Side-chain swaps in a nanobody against an aldolase/citrate lyase family protein

The target was an aldolase/citrate lyase family protein from Micrococcales.

Target sequence: MAFCPADRPERYGKAAERADVVILDLEDAVAQDAKHQARQWVGESALDPARTLVRVNAADSPHFAEDLAMVRTSGYTKVMLPKAEDPRVLAELEGLRVYALIETARG

Starting nanobody, numbered sequentially along the chain: QVQLQESGGGLVQAGGSLRLSCAASGNPRLLALMGWYRQAPGKEREFVAAIPLSGSTKYADSVKGRFTISRDNAKNTVYLQMNSLKPEDTAVYYCASGGFRYWGQGTQVTVSS

Backbone model:
Amino acid sequence: MAFCPADRPERYGKAAERADVVILDLEDAVAQDAKHQARQWVGESALDPARTLVRVNAADSPHFAEDLAMVRTSGYTKVMLPKAEDPRVLAELEGLRVYALIETARG
Amino acid sequence: QVQLQESGGGLVQAGGSLRLSCAASGNPRLLALMGWYRQAPGKEREFVAAIPLSGSTKYADSVKGRFTISRDNAKNTVYLQMNSLKPEDTAVYYCASGGFRYWGQGTQVTVSS
Repeated sequence: MAFCPADRPERYGKAAERADVVILDLEDAVAQDAKHQARQWVGESALDPARTLVRVNAADSPHFAEDLAMVRTSGYTKVMLPKAEDPRVLAELEGLRVYALIETARG
Repeated sequence: QVQLQESGGGLVQAGGSLRLSCAASGNPRLLALMGWYRQAPGKEREFVAAIPLSGSTKYADSVKGRFTISRDNAKNTVYLQMNSLKPEDTAVYYCASGGFRYWGQGTQVTVSS
């Protein structure tokens, strides 16, 4: 399993070649002003959906809605959700396979 | 599933210009995010430029300001305009797609001093 910063599209192919599962990371690895462009690169990346997760921004982030909209049109179906402590947020991810990162305070 | 064919390489003097083309065909989903890489003898392949269907292009620092990536989506063709060429730009240039997992055969660019 390998995390790949979503704002580094030049790394997508190498990450997919070298790891069984790739996480395209729009959250912690990407600066605020780069998230919009990184989102577009992820949506167009066309990696294998069975072996690719997208780590979206947390539900309280201003980027969450656009991240989710991109995932729903990208062909990806697996997301990693930071701060997945609120079950009401999981309802917004209906139809997606959610990998919750339980790293609250003491992960 | 994807065919990528580069053309337009050749020999050019330092300071000159060259335009590469990548004719692409196959699964349209694999031809959205496209780009260029290059490999000089004895070195690893390095990233040159990327272009999505929509949004901003990305360039390696070593070519920024000198190279321009563009595309003609009606022709499924991606271009690399290379200006102010230096001997250090000498390499085989590869077109890439599908999250940069698929590569063409490459086209040789040689920049003489």

All structures and binding outcomes here were predicted, and none was measured.

1. The first round examined Leu33Gly in the binder's CDR1, where leucine packed against the target's Tyr12, Trp41 and Glu44. Predicted binding was greatly diminished, and the starting design remained the reference. The variant could not be placed reliably on the target, probably because glycine left that hydrophobic patch uncovered.

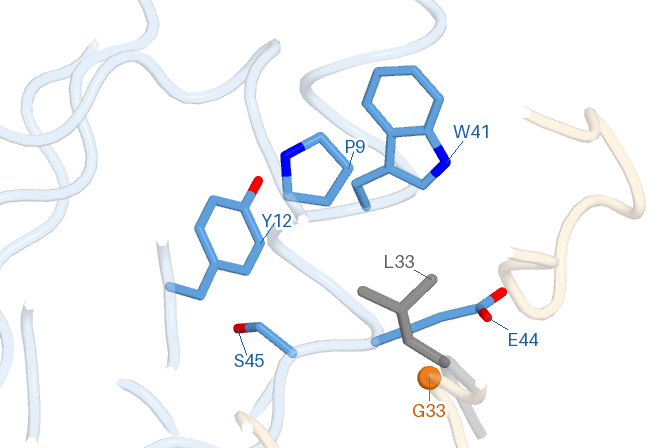
Leu33Gly laid onto the earlier pose, with the old side chain gray, the new residue orange and target residues, including Tyr12, Trp41 and Glu44, blue. The close-ups each come from a single predicted structure, whose polar contacts are dashed; the text follows the consensus of the predictions, so the two can differ.

2. Leu33Trp replaced the same leucine with the largest aromatic side chain. Were this swap adopted, the target was predicted to be held far more weakly, so leucine stayed. No dependable pose emerged, suggesting that the space between the target's Tyr12 and Trp41 could not accommodate an indole.

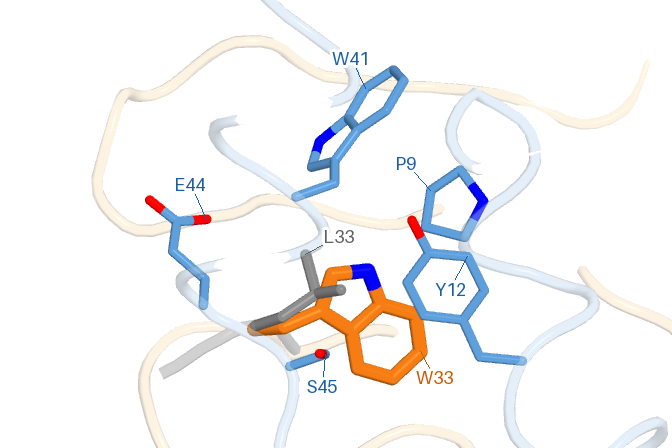
Leu33Trp beside target Tyr12, Trp41 and Glu44.

3. Phe100Leu altered a CDR3 residue that rested on the target's Pro9 and Glu10. The prediction read as a probable large loss in affinity, and the swap was dropped. The binding mode became uncertain, perhaps because leucine lacked the flat aromatic face that stacks well on proline.

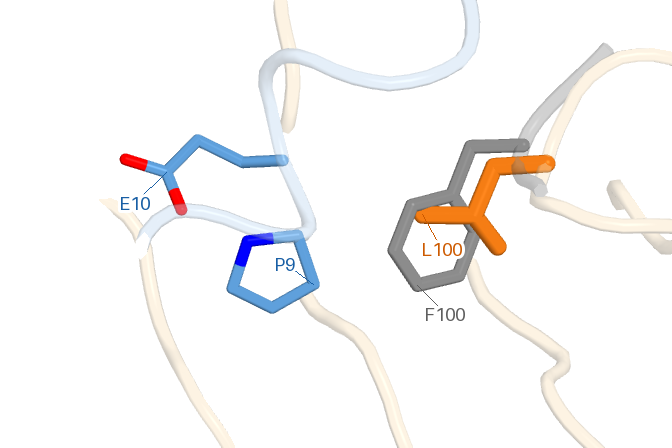
Phe100Leu beside target Pro9 and Glu10.

4. Leu33Phe returned to the binder's leucine against target Tyr12, Trp41 and Glu44. It was a large loss for predicted binding and was discarded. Again no trustworthy pose was found. With glycine and both aromatics failing, the site appeared to need a medium-sized aliphatic side chain.

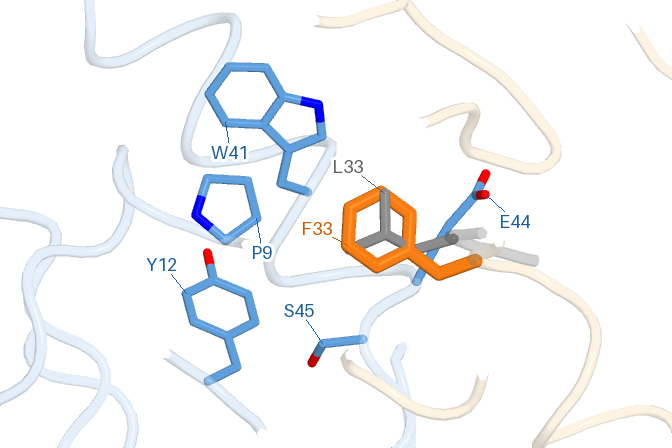
Leu33Phe beside target Tyr12, Trp41 and Glu44.

5. Phe100Trp enlarged the binder's ring over target Pro9 and Glu10. With it, the modelled hold loosened, and phenylalanine was retained. Tryptophan hydrogen-bonded to the Pro9 backbone and packed on Tyr12 and Gly13. However, the binder's Leu33 traded target Tyr12 for Ser45, and its Gly99 lost a backbone hydrogen bond to Gly13, so the larger ring probably displaced its neighbors.

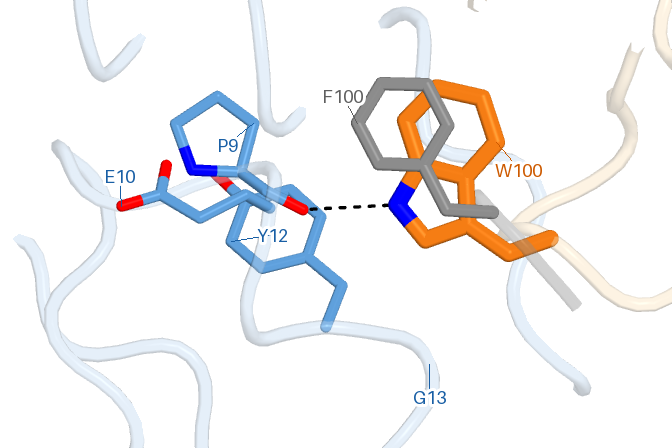
Phe100Trp among target Pro9, Glu10, Tyr12 and Gly13.

6. Pro52Leu changed a CDR2 residue that packed on the target's Trp41. Grafting it onto the reference improved the predicted grip, and this variant became the new reference. Leucine reached Gln40 and Glu44 as well as Trp41, while the binder's Ala50 gained contact with Trp41 and its Leu33 with Ser45. Fuller coverage of this helix apparently outweighed the loss of binder Leu53's packing on Glu44 and of hydrogen bonds from binder Ser54 to Gln40 and Ser56 to Gln37.

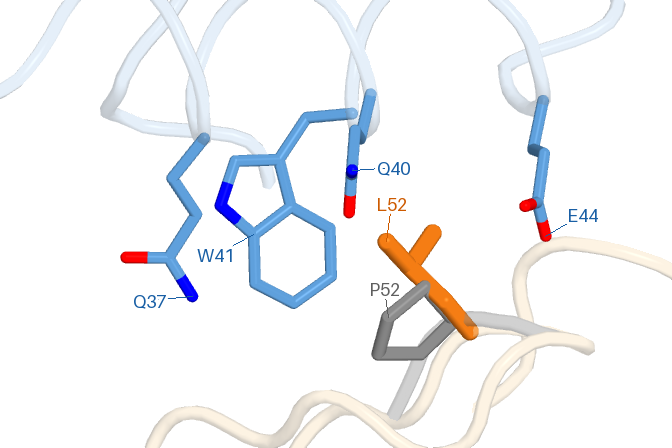
Pro52Leu beside target Gln37, Gln40, Trp41 and Glu44.

7. This round examined Arg101Ile in CDR3, where arginine packed on the target's Ala16 and Leu47 and hydrogen-bonded to the Ala46 backbone. Predicted binding was essentially unaffected, and arginine stayed. Isoleucine kept the packing and added Gly13 but lost the hydrogen bond, which suggested an even exchange.

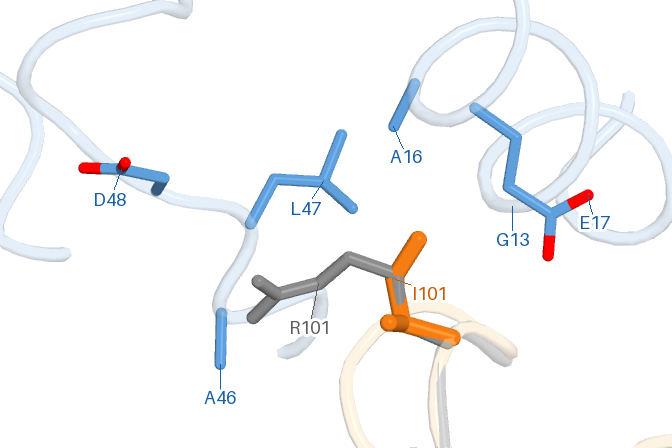
Arg101Ile near target Gly13, Ala16, Ala46 and Leu47.

8. Ala32Arg lengthened a CDR1 side chain that lay against the target's Glu44. With this swap adopted, the target was expected to be held more tightly, and the variant became the reference. Arginine still packed on Glu44 and formed no salt bridge in this model. The contacts thus left the gain unexplained, although a positive charge near the glutamate may have helped.

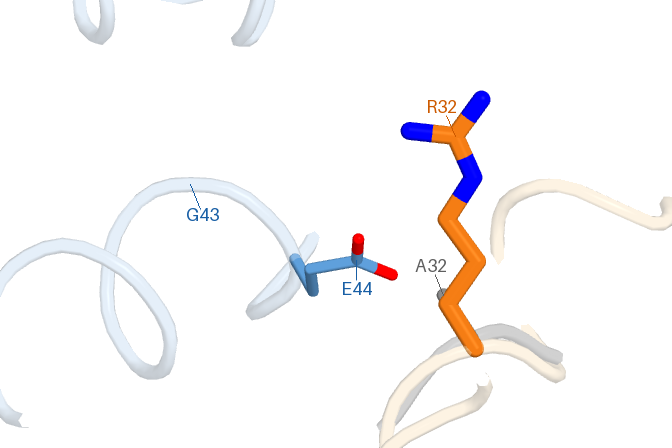
Ala32Arg beside target Gly43 and Glu44.

9. Gly99Phe added a ring to a CDR3 glycine whose backbone hydrogen-bonded to those of the target's Gly13 and Ser45. A large loss in affinity was the likely reading of the prediction, so glycine was kept. The complex no longer had a convincing pose. Such close backbone contact presumably left no room for a bulky side chain.

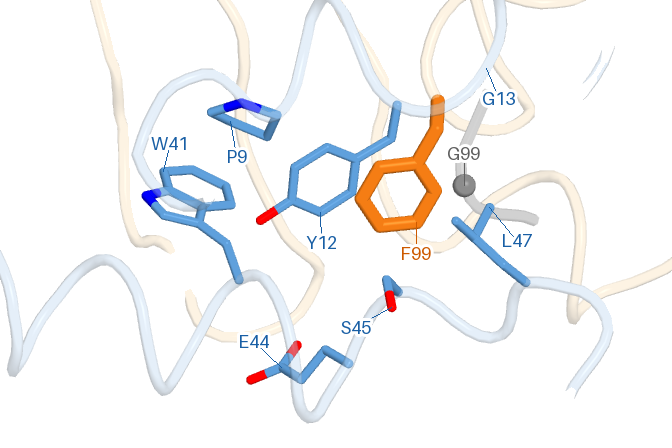
Gly99Phe among target Tyr12, Gly13, Trp41 and Ser45.

10. Lys58Arg preserved a positive charge in CDR2. The lysine formed a salt bridge with the target's Glu10, hydrogen-bonded to the Asp7 backbone, packed on Pro9 and Trp41, and lay near the like-charged Arg8. The swap was a loss for predicted binding and was not retained. Arginine made all the same contacts, which therefore did not explain the result; its broader head may have fitted less well.

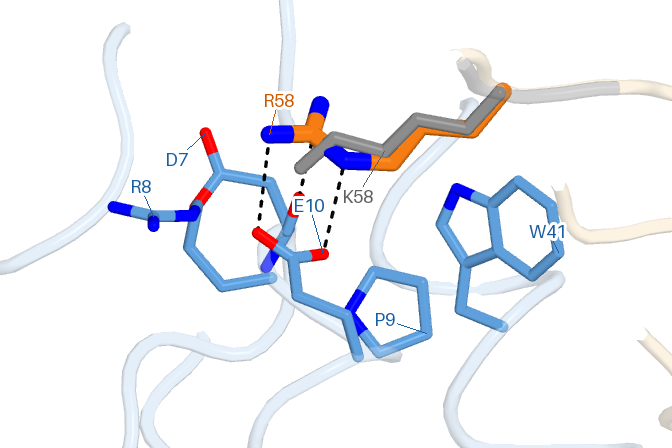
Lys58Arg among target Asp7, Arg8, Pro9, Glu10 and Trp41.

11. Lys58Val made the same binder position short and uncharged. The computed hold on the target loosened sharply, and lysine stayed. Valine touched only Trp41, forfeiting the salt bridge and hydrogen bond. The binder's Leu33, Ala50 and Gly99 also lost contacts with target Tyr12, Trp41 and Gly13, respectively. Lysine's reach and compact charged tip seemed to anchor the wider interface.

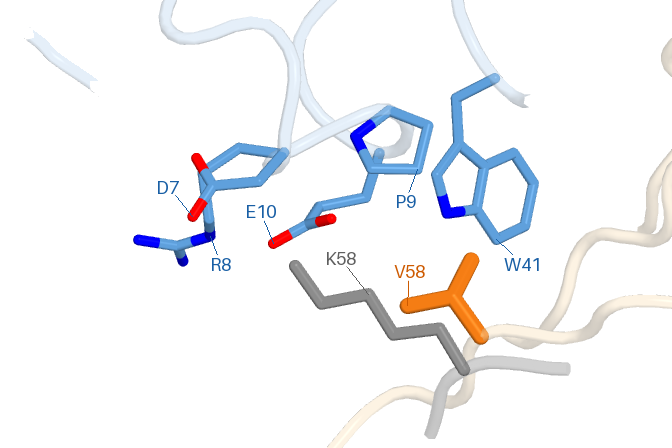
Lys58Val among target Asp7, Pro9, Glu10 and Trp41.

12. Leu30Val shortened a CDR1 residue that only grazed the target's Ala46. Introduced into the reference, it loosened the predicted grip and was set aside. Valine packed on Ala46, but the binder's Arg101 lost contact with target Ala16, hinting that the branched side chain had shifted the neighboring loop.

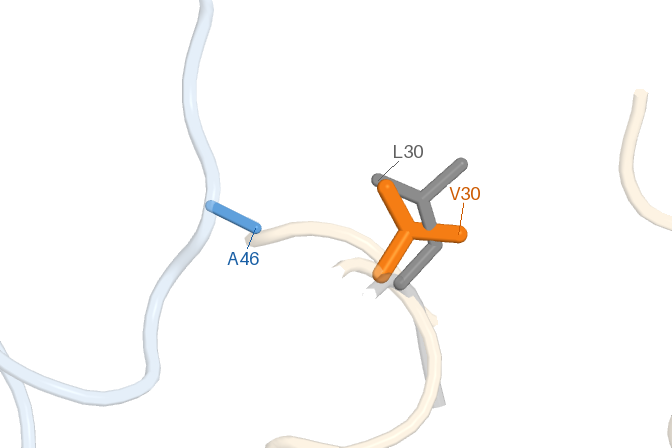
Leu30Val beside target Ala46.

13. Ser56Ile was examined in CDR2, where the reference's serine made only glancing contact with the target's Gln37, Gln40 and Trp41. Modelled binding was about the same, and serine was kept. Isoleucine packed on all three residues, but covering this largely polar edge with a hydrophobic group apparently brought little benefit.

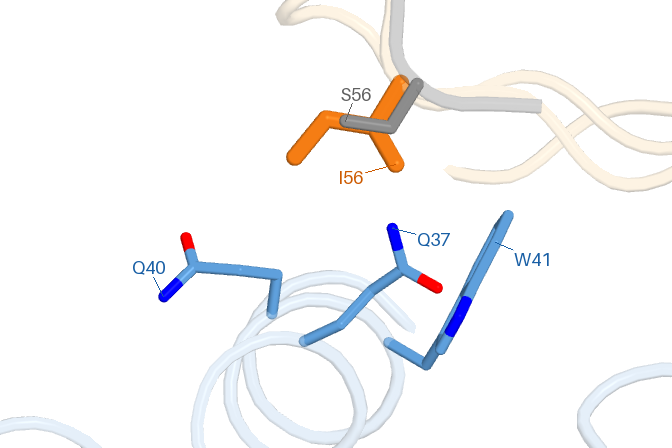
Ser56Ile beside target Gln37, Gln40 and Trp41.

14. Ala50Ser added a hydroxyl to a CDR2 methyl group that packed on the target's Trp41. Had it been adopted, the target would have been held far more weakly by prediction, so alanine remained. The variant could not be positioned with confidence, possibly because the hydroxyl was buried without a hydrogen-bonding partner.

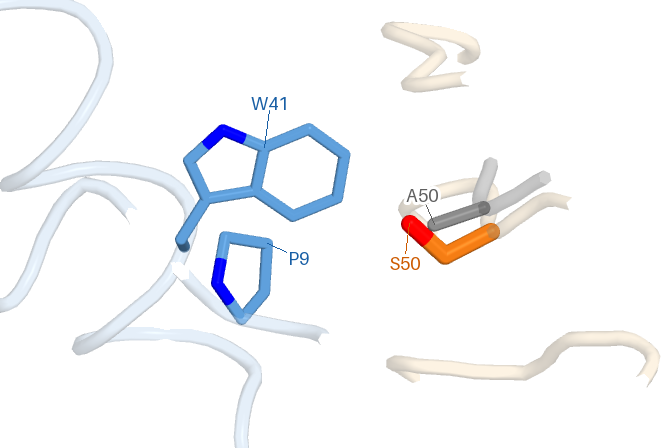
Ala50Ser beside target Pro9 and Trp41.

15. Gly98Val gave a side chain to a CDR3 glycine that brushed the target's Ser45, Ala46 and Leu47. The prediction pointed to a large loss in affinity, and the reference stood. Valine packed on Pro9 instead, and the binder's Leu33 and Lys58 gained packing on Glu44 and Glu10, respectively. Yet binder Gly99 lost both backbone hydrogen bonds, and framework Tyr37 lost its bond to the target's Glu10 backbone. The added bulk seemed to have forced a different pose.

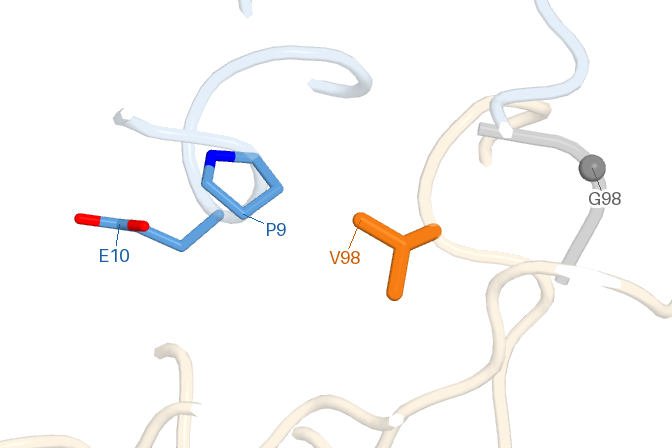
Gly98Val near target Pro9 and Glu10, with the old binder laid onto the new pose.

16. Leu53Phe altered a CDR2 residue that, in the reference, scarcely met the target's Glu44. It was a gain for predicted binding and was carried forward. Phe53 hydrogen-bonded to Glu44 through its backbone, and the binder's Arg32 now formed a salt bridge with that glutamate. The ring probably acted indirectly, settling the loops around Glu44.

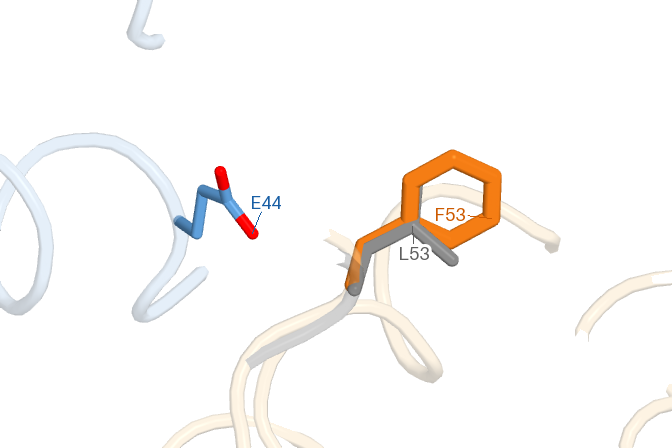
Leu53Phe beside target Glu44.

The best design combined Pro52Leu, Ala32Arg and Leu53Phe. It had a confidently modelled interface and was predicted to bind far better than the starting nanobody.

Final sequence: QVQLQESGGGLVQAGGSLRLSCAASGNPRLLRLMGWYRQAPGKEREFVAAILFSGSTKYADSVKGRFTISRDNAKNTVYLQMNSLKPEDTAVYYCASGGFRYWGQGTQVTVSS

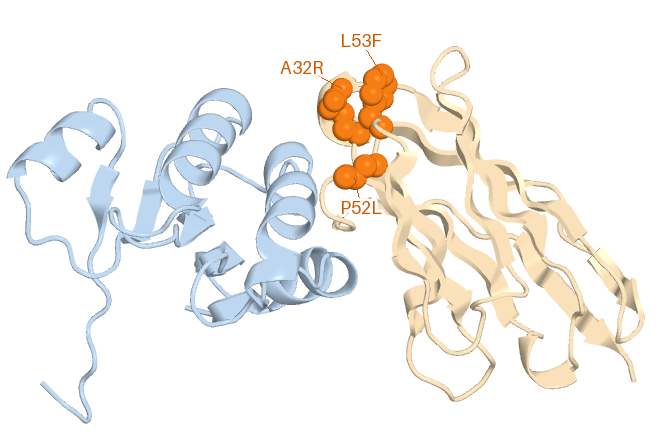
The whole final complex, with the target pale blue, the binder pale orange and the side chains that differ from the start as orange spheres.

The predictions favored a binder that covered the target's Trp41 with closely fitted nonpolar side chains: leucine at binder positions 33 and 52, and alanine at 50. They also favored pairing two target glutamates with positive charges, Glu10 with the binder's Lys58 and Glu44 with its Arg32, the latter apparently helped by Phe53. In CDR3, phenylalanine at 100 suited the target's Pro9, while glycines at 98 and 99 seemed to let the backbone approach Gly13 and Ser45. The framework's Tyr37 and Phe47 also met target Glu10 but were never varied.

Binder positions 56 and 101 tolerated isoleucine without predicted benefit. The predictions argued against glycine or aromatics at 33, a hydroxyl at 50, bulk at 98 or 99, leucine or tryptophan at 100, and valine at 30. At 58 they disfavored both valine and arginine, so conserving the charge alone was not enough.